# Swapping residues in a nanobody against a CPCC domain protein

The nanobody covers a surface made largely of loops on the cysteine-rich CPCC domain-containing protein from Rhizobium fredii.

Target sequence: MTGKGVQYFNLAASAASRRVEKDGYFACPCCDSYSLTEAGEWEICNVCGWEDDPAQEAVSDLAGGANKVSLLLARENYRLSGCSDPQKLNQRPKLP

Starting nanobody: EVQLVESGGGLVQAGGSLRLSCVASGIDISNNLMAWYRQPPGNERDWVATINIRGTNYADSVKGRFTVSRDNAKNTLYLQMNSLEPEDTATYYCWDHPNRIWGQGTLVTVSS

Modelled complex:
Amino acid sequence: MTGKGVQYFNLAASAASRRVEKDGYFACPCCDSYSLTEAGEWEICNVCGWEDDPAQEAVSDLAGGANKVSLLLARENYRLSGCSDPQKLNQRPKLP
Amino acid sequence: EVQLVESGGGLVQAGGSLRLSCVASGIDISNNLMAWYRQPPGNERDWVATINIRGTNYADSVKGRFTVSRDNAKNTLYLQMNSLEPEDTATYYCWDHPNRIWGQGTLVTVSS
Repeated sequence: MTGKGVQYFNLAASAASRRVEKDGYFACPCCDSYSLTEAGEWEICNVCGWEDDPAQEAVSDLAGGANKVSLLLARENYRLSGCSDPQKLNQRPKLP
Repeated sequence: EVQLVESGGGLVQAGGSLRLSCVASGIDISNNLMAWYRQPPGNERDWVATINIRGTNYADSVKGRFTVSRDNAKNTLYLQMNSLEPEDTATYYCWDHPNRIWGQGTLVTVSS
């Protein structure tokens, strides 16, 4: 079995440690708003909806982490729609 | 008891206007990422508009005709729909992203 899981953990730890705190907040990797209270802790950004998965931050084309879409796609989605994953359009409503 | 309840849908002639409301209870929607979606009959749900603390965004098909807004005091999201076209016929849903909650939908039918 490859060491991809270990590789992602190492890259995620390095990327998270490099994020700059400003006035008690960290920038969201998707939208650059200072909306996160911790870096790399799977916190959901209240501006764009990105869940701060440190593996997806570190490997920006990685899909299927905490977010179905990769960080690269989420950034494009945010630019076009204000939301990291507007493709939730295909999810059924809660209603019967 | 967290819920979103849409209202304001109905039958309207082309060129007309409607204002949809999405009233939230059990959660505070102030400054939340929220959106309107619509599902035309027999089709998939399409994104319509998004509001967040930085502003609003619209699908190209509704830009200039629809306006999303929020009244934090009433805990309510609105969609003002002007110059309605038959292609706007759909069930409209509001979405609150932080809580991952859909409303039940309100039907808009635009007749030619």

On the target, Val47 and Cys48 offer a nonpolar patch, Ser81 and Gly82 expose their backbone, and Glu51 and Lys88 supply charges. Numbering is sequential along each chain, not by an antibody scheme. All structures and changes in binding here are predictions, not measurements. Each mutant is made from, and compared with, the best design so far.

## 1. Asn32→Tyr and Asn52→Glu

This pair is predicted to be deleterious. In CDR1, Asn32 only grazes target Asn46, but in CDR2, Asn52 hydrogen-bonds to the backbone of target Val47 and Gly82. Glutamate cannot donate such bonds, which may be why the mutant has no reliable pose.

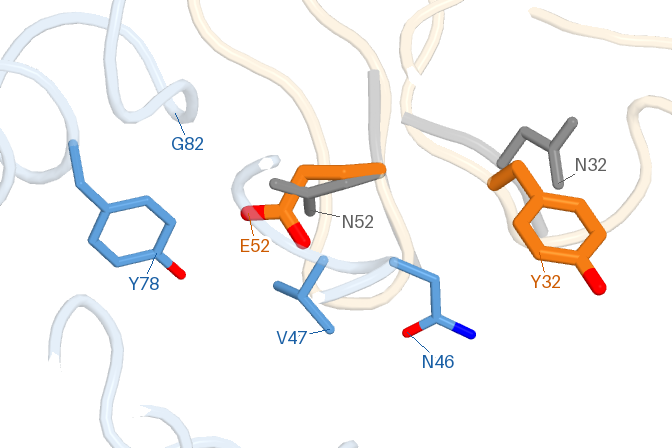
Asn52→Glu and Asn32→Tyr overlaid on the earlier pose near target Asn46, Val47 and Gly82, with old side chains gray, new ones orange and the target blue. The close-ups each come from a single predicted structure, whose polar contacts are dashed; the discussion ignores those that don't recur across predictions.

## 2. Leu33→Val and Ile101→Leu

Predicted binding is weaker. Leu33 in CDR1 rests against target Val47 and Cys48, while Ile101 in CDR3 makes no lasting contact. Valine branches closer to the backbone and may fit poorly, though the mutant's placement is too uncertain to tell.

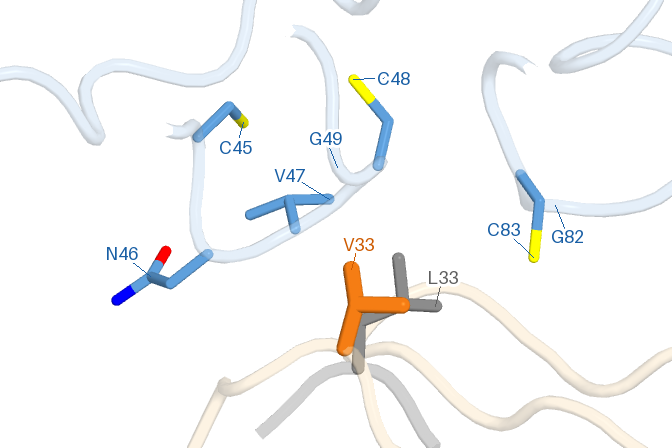
Leu33→Val beside target Val47 and Cys48.

## 3. Asn31→Ser and Asn57→Tyr

These swaps are predicted to stabilize the complex, and both are kept. Residue 31 in CDR1 brushes target Asn46 before and after. In CDR2, Asn57 touches target Ser81, whereas Tyr57 also covers Gly82. A flat ring plausibly suits the backbone that glycine leaves exposed.

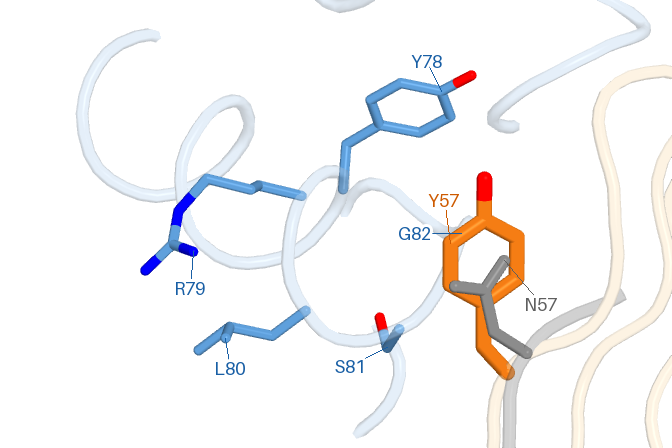
Asn57→Tyr beside target Ser81 and Gly82.

## 4. Tyr57→Asp and Arg100→Ser

Predicted binding is much weaker, with no dependable pose. Serine removes a like-charge encounter between CDR3's Arg100 and target Lys88, but also gives up arginine's reach. Aspartate replaces the ring over target Ser81 and Gly82 with a small charged group. Either loss could matter.

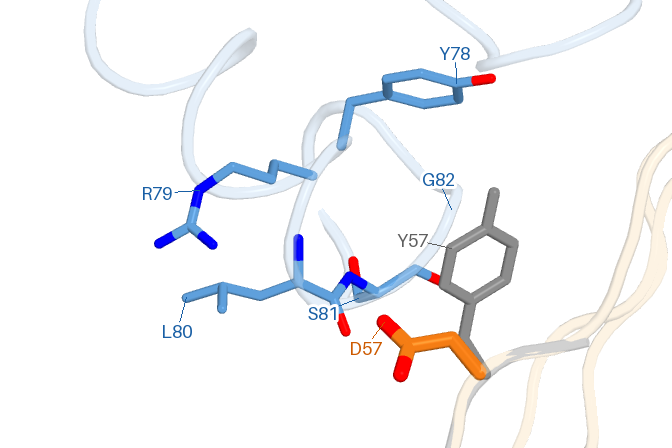
Tyr57→Asp overlaid on the earlier pose near target Ser81 and Gly82.

## 5. Leu33→Val and Asn52→Phe

The mutant is predicted to be strongly deleterious. Leu33 now contacts target Val47, Cys48 and Cys83, and its backbone bonds to that of Asn46. Phenylalanine is bulky and cannot reproduce Asn52's hydrogen bond to target Gly82. No convincing pose emerges to separate the effects.

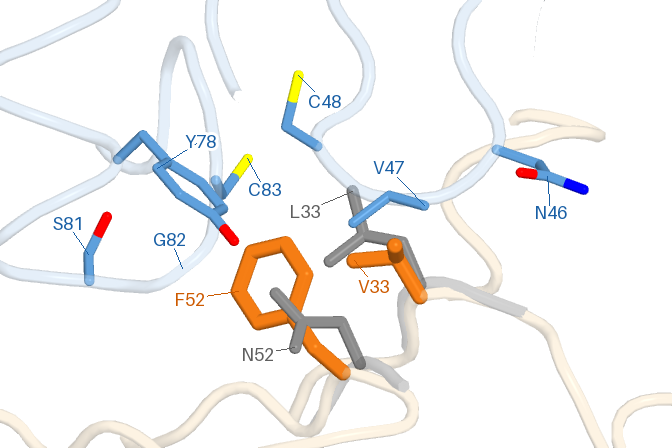
Leu33→Val and Asn52→Phe overlaid on the earlier pose near target Val47, Gly82 and Cys83.

## 6. Leu33→His and Trp95→Tyr

Together these are predicted to destabilize the complex greatly. Histidine would bring a polar ring to the target's valine and cysteines, and tyrosine offers target Lys88 a smaller face than CDR3's Trp95. Both explanations are tentative, since the mutant cannot be placed reliably.

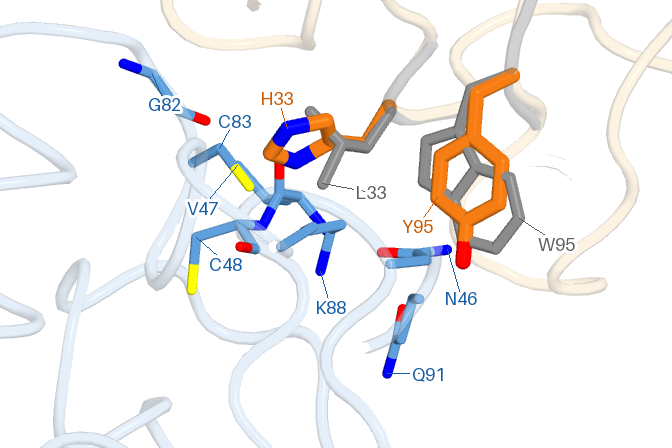
Leu33→His and Trp95→Tyr overlaid on the earlier pose near target Val47, Cys48 and Lys88.

## 7. His97→Asn and Pro98→Tyr

This CDR3 pair is predicted to be beneficial and is carried forward. His97 lies against target Gly49; Asn97 instead hydrogen-bonds to Lys88. Tyr98 grazes target Asn46, where proline had no steady contact.

Elsewhere, framework Tyr37 meets target Lys88 and Arg100 forms a salt bridge with target Glu51, though Leu33 loses its backbone bond. The benefit may come from the loop settling differently.

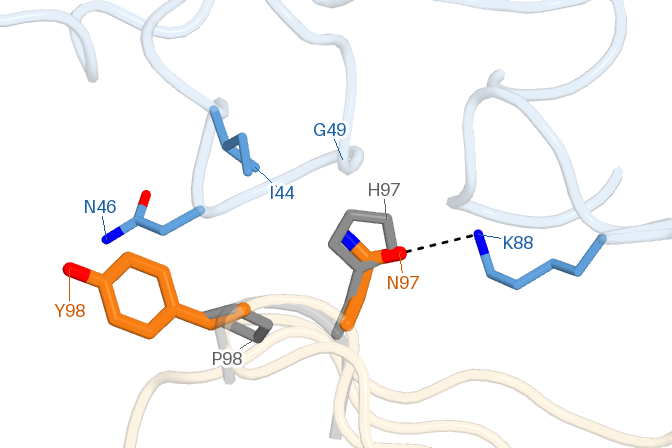
His97→Asn and Pro98→Tyr near target Asn46, Gly49 and Lys88.

## 8. Ile53→Val and Tyr57→Phe

Predicted binding weakens with these CDR2 swaps. Val53 still touches target Val47, Phe57 still covers Ser81 and Gly82, and Tyr98 sits closer against target Asn46. The contacts do not explain the decline.

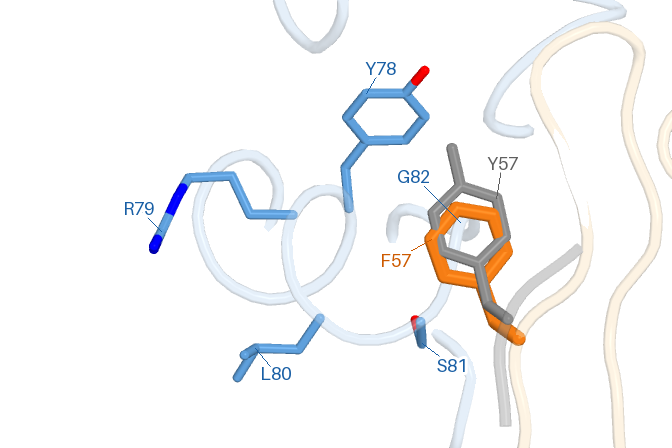
Tyr57→Phe beside target Ser81 and Gly82.

## 9. Ile53→Arg and Tyr57→Asn

The swaps are predicted to destabilize the complex. Arg53 keeps the contact with target Val47 and adds a hydrogen bond to Asn46, while Asn57 retains tyrosine's partners. However, Tyr37 and Trp95 lose target Lys88, and Arg100 nears its like charge. Those distant changes may outweigh the new bond.

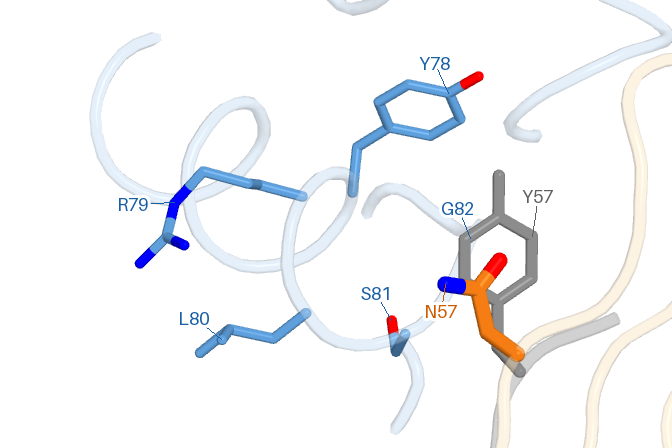
Tyr57→Asn beside target Ser81 and Gly82.

## 10. Leu33→Gly and Arg54→Asp

Predicted binding is much stronger, making this the best design so far. Gly33 gives up leucine's nonpolar contacts and restores the backbone bond to target Asn46. In CDR2, Asp54 hydrogen-bonds to target Tyr78, where arginine bonded to the backbone of Cys31.

Ser31 gains a bond to target Asn46, Asn52 gains one to Tyr78, and Thr50 reaches Cys83, although the binder loses bonds from Asn52 to Val47 and from Asn97 to Lys88. Removing bulk may let the loops sit closer, but neither swap is tested alone.

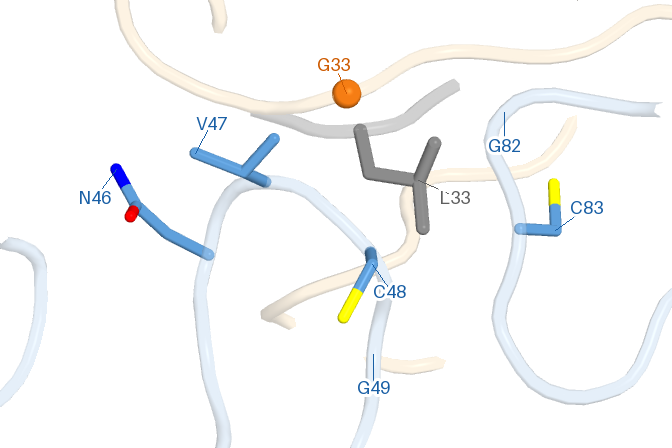
Leu33→Gly beside target Asn46, Val47, Cys48 and Cys83.

## 11. Ala35→Thr and Tyr57→Ser

This combination is predicted to be highly deleterious. In CDR1, Thr35 presses against target Cys83, which alanine only skims. Ser57 reaches target Ser81 but not Gly82, and Asn97 loses target Cys48. Lost ring coverage or crowding by threonine could be responsible.

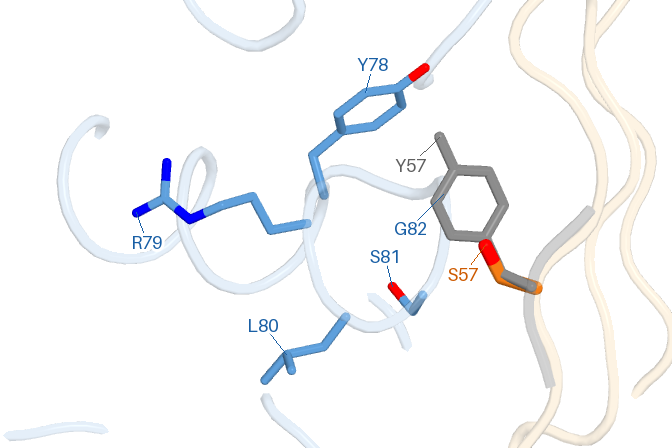
Tyr57→Ser beside target Ser81 and Gly82.

## 12. Ser31→Asn and Ala35→Gly

The change is predicted to be neutral and is not kept. Asn31 preserves the bond to target Asn46, as expected for one made through the binder's backbone. Gly35 and Thr50 lose touch with target Cys83, at little apparent cost. This hints that Tyr57 mattered more than Ser31 in mutant 3.

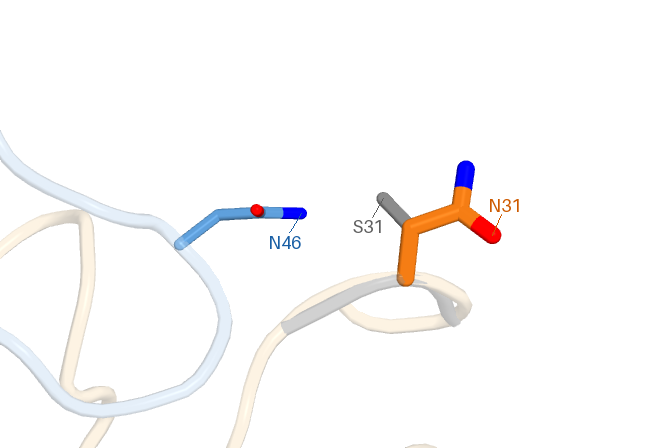
Ser31→Asn beside target Asn46.

## 13. Tyr57→Phe and Arg100→Gly

Here predicted binding is weaker. Phe57 keeps tyrosine's contacts, but Gly100 loses everything arginine provides: packing with target Ile44, Gln91 and Pro93, a bond to Gly49's backbone, and the Glu51 salt bridge. That is a likely cause, although Phe57 also appears in the weaker mutant 8.

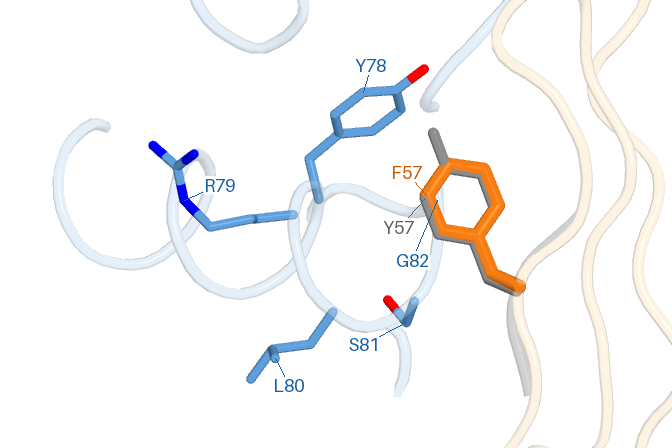
Tyr57→Phe beside target Ser81 and Gly82.

## 14. Asn32→Phe and Tyr98→Glu

These swaps are predicted to destabilize the complex severely. Tyr98 by now spans target Ile44, Asn46 and Lys94; glutamate keeps only Asn46. Phe32 leans on target Asn46, which asparagine merely brushes, and Ser31 loses its bond there. Asn97's new contact with target Gly49 apparently cannot compensate.

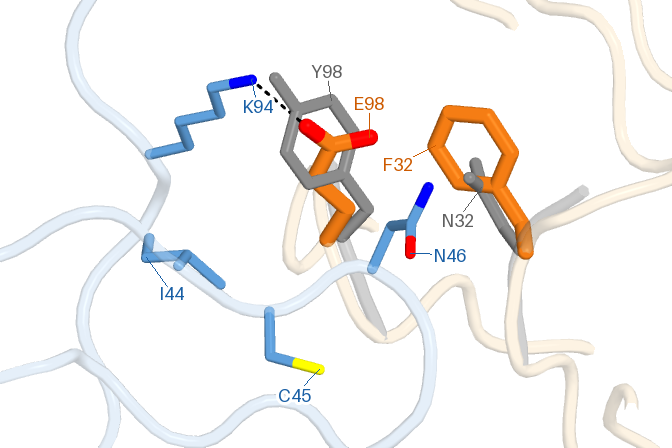
Tyr98→Glu and Asn32→Phe near target Ile44, Asn46 and Lys94.

## 15. Gly33→Asp and Arg100→Leu

Predicted binding falls sharply, and the pose becomes uncertain. Aspartate would put a charge where Gly33 approaches the backbone of target Asn46. Leucine can mimic arginine's nonpolar stem but cannot pair with target Glu51.

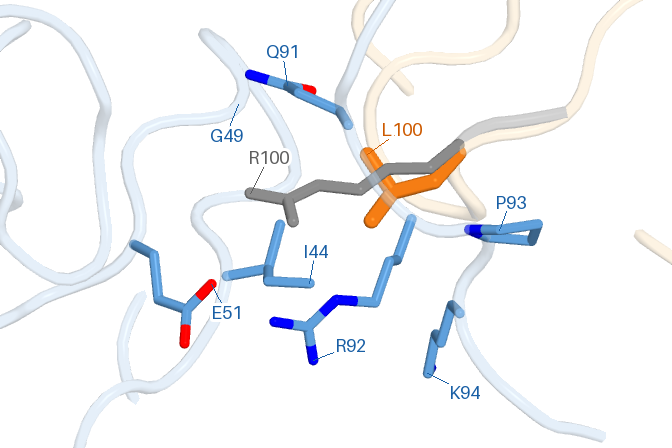
Arg100→Leu overlaid on the earlier pose near target Ile44, Gly49, Glu51 and Pro93.

## 16. Gly33→Thr and Tyr57→Thr

The pair is predicted to be strongly deleterious, leaving no credible placement. One threonine may crowd the backbone bond to target Asn46, while the other offers target Ser81 and Gly82 less surface than a ring.

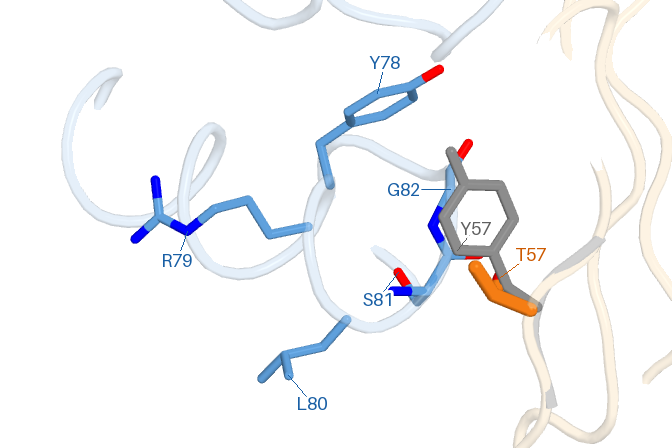
Tyr57→Thr overlaid on the earlier pose near target Ser81 and Gly82.

## 17. Gly33→Leu and Tyr57→Asn

Restoring these starting residues makes predicted binding far weaker. Both occur in earlier posed complexes, yet this mutant finds no settled position. The fit around target Asn46 may no longer leave room for leucine, and the ring over target Gly82 is gone too.

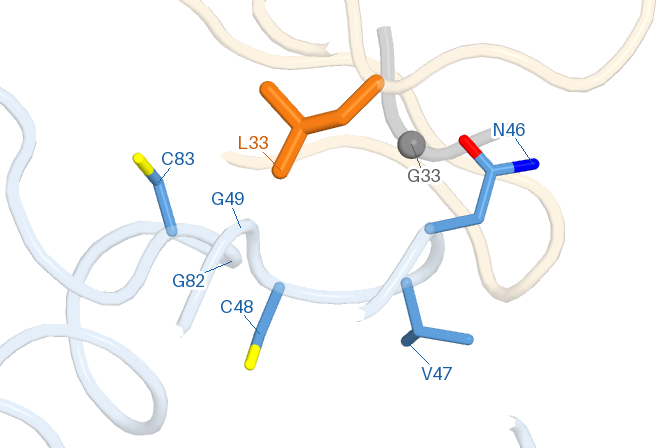
Gly33→Leu beside target Asn46, Val47, Cys48 and Cys83.

## What the predictions favor

Mutant 10 is the best overall, with a confidently modelled interface and much stronger predicted binding than the start. It carries Asn31→Ser, Leu33→Gly, Arg54→Asp, Asn57→Tyr, His97→Asn and Pro98→Tyr.

Final nanobody: EVQLVESGGGLVQAGGSLRLSCVASGIDISSNGMAWYRQPPGNERDWVATINIDGTYYADSVKGRFTVSRDNAKNTLYLQMNSLEPEDTATYYCWDNYNRIWGQGTLVTVSS

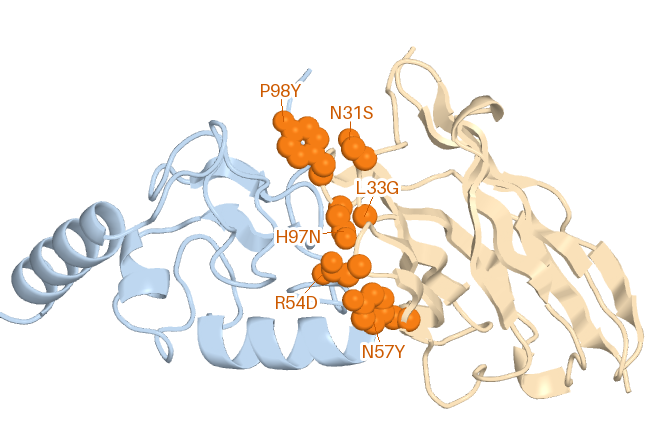
The final complex, with the target pale blue, the binder pale orange and side chains that differ from the start as orange spheres.

Because swaps come in pairs, individual preferences remain inferences. In CDR1, the predictions favor glycine at 33, against the backbone of target Asn46, while 31 accepts serine or asparagine. In CDR2, they favor polar Asn52 and Asp54 for bonding to target Tyr78, nonpolar Ile53 on Val47, and tyrosine at 57 over Ser81 and Gly82.

In CDR3, they favor a small amide at 97 bonding to target Val47's backbone, an aromatic ring at 98 across Ile44, Asn46 and Lys94, and arginine at 100 for Glu51. Binder Tyr37, Trp95 and Trp102 provide aromatic surfaces around target Lys88.

The predictions argue against rings at 32, restoring a side chain at 33, enlarging Asn52, shrinking Tyr57 or Tyr98, and removing Arg100's charge.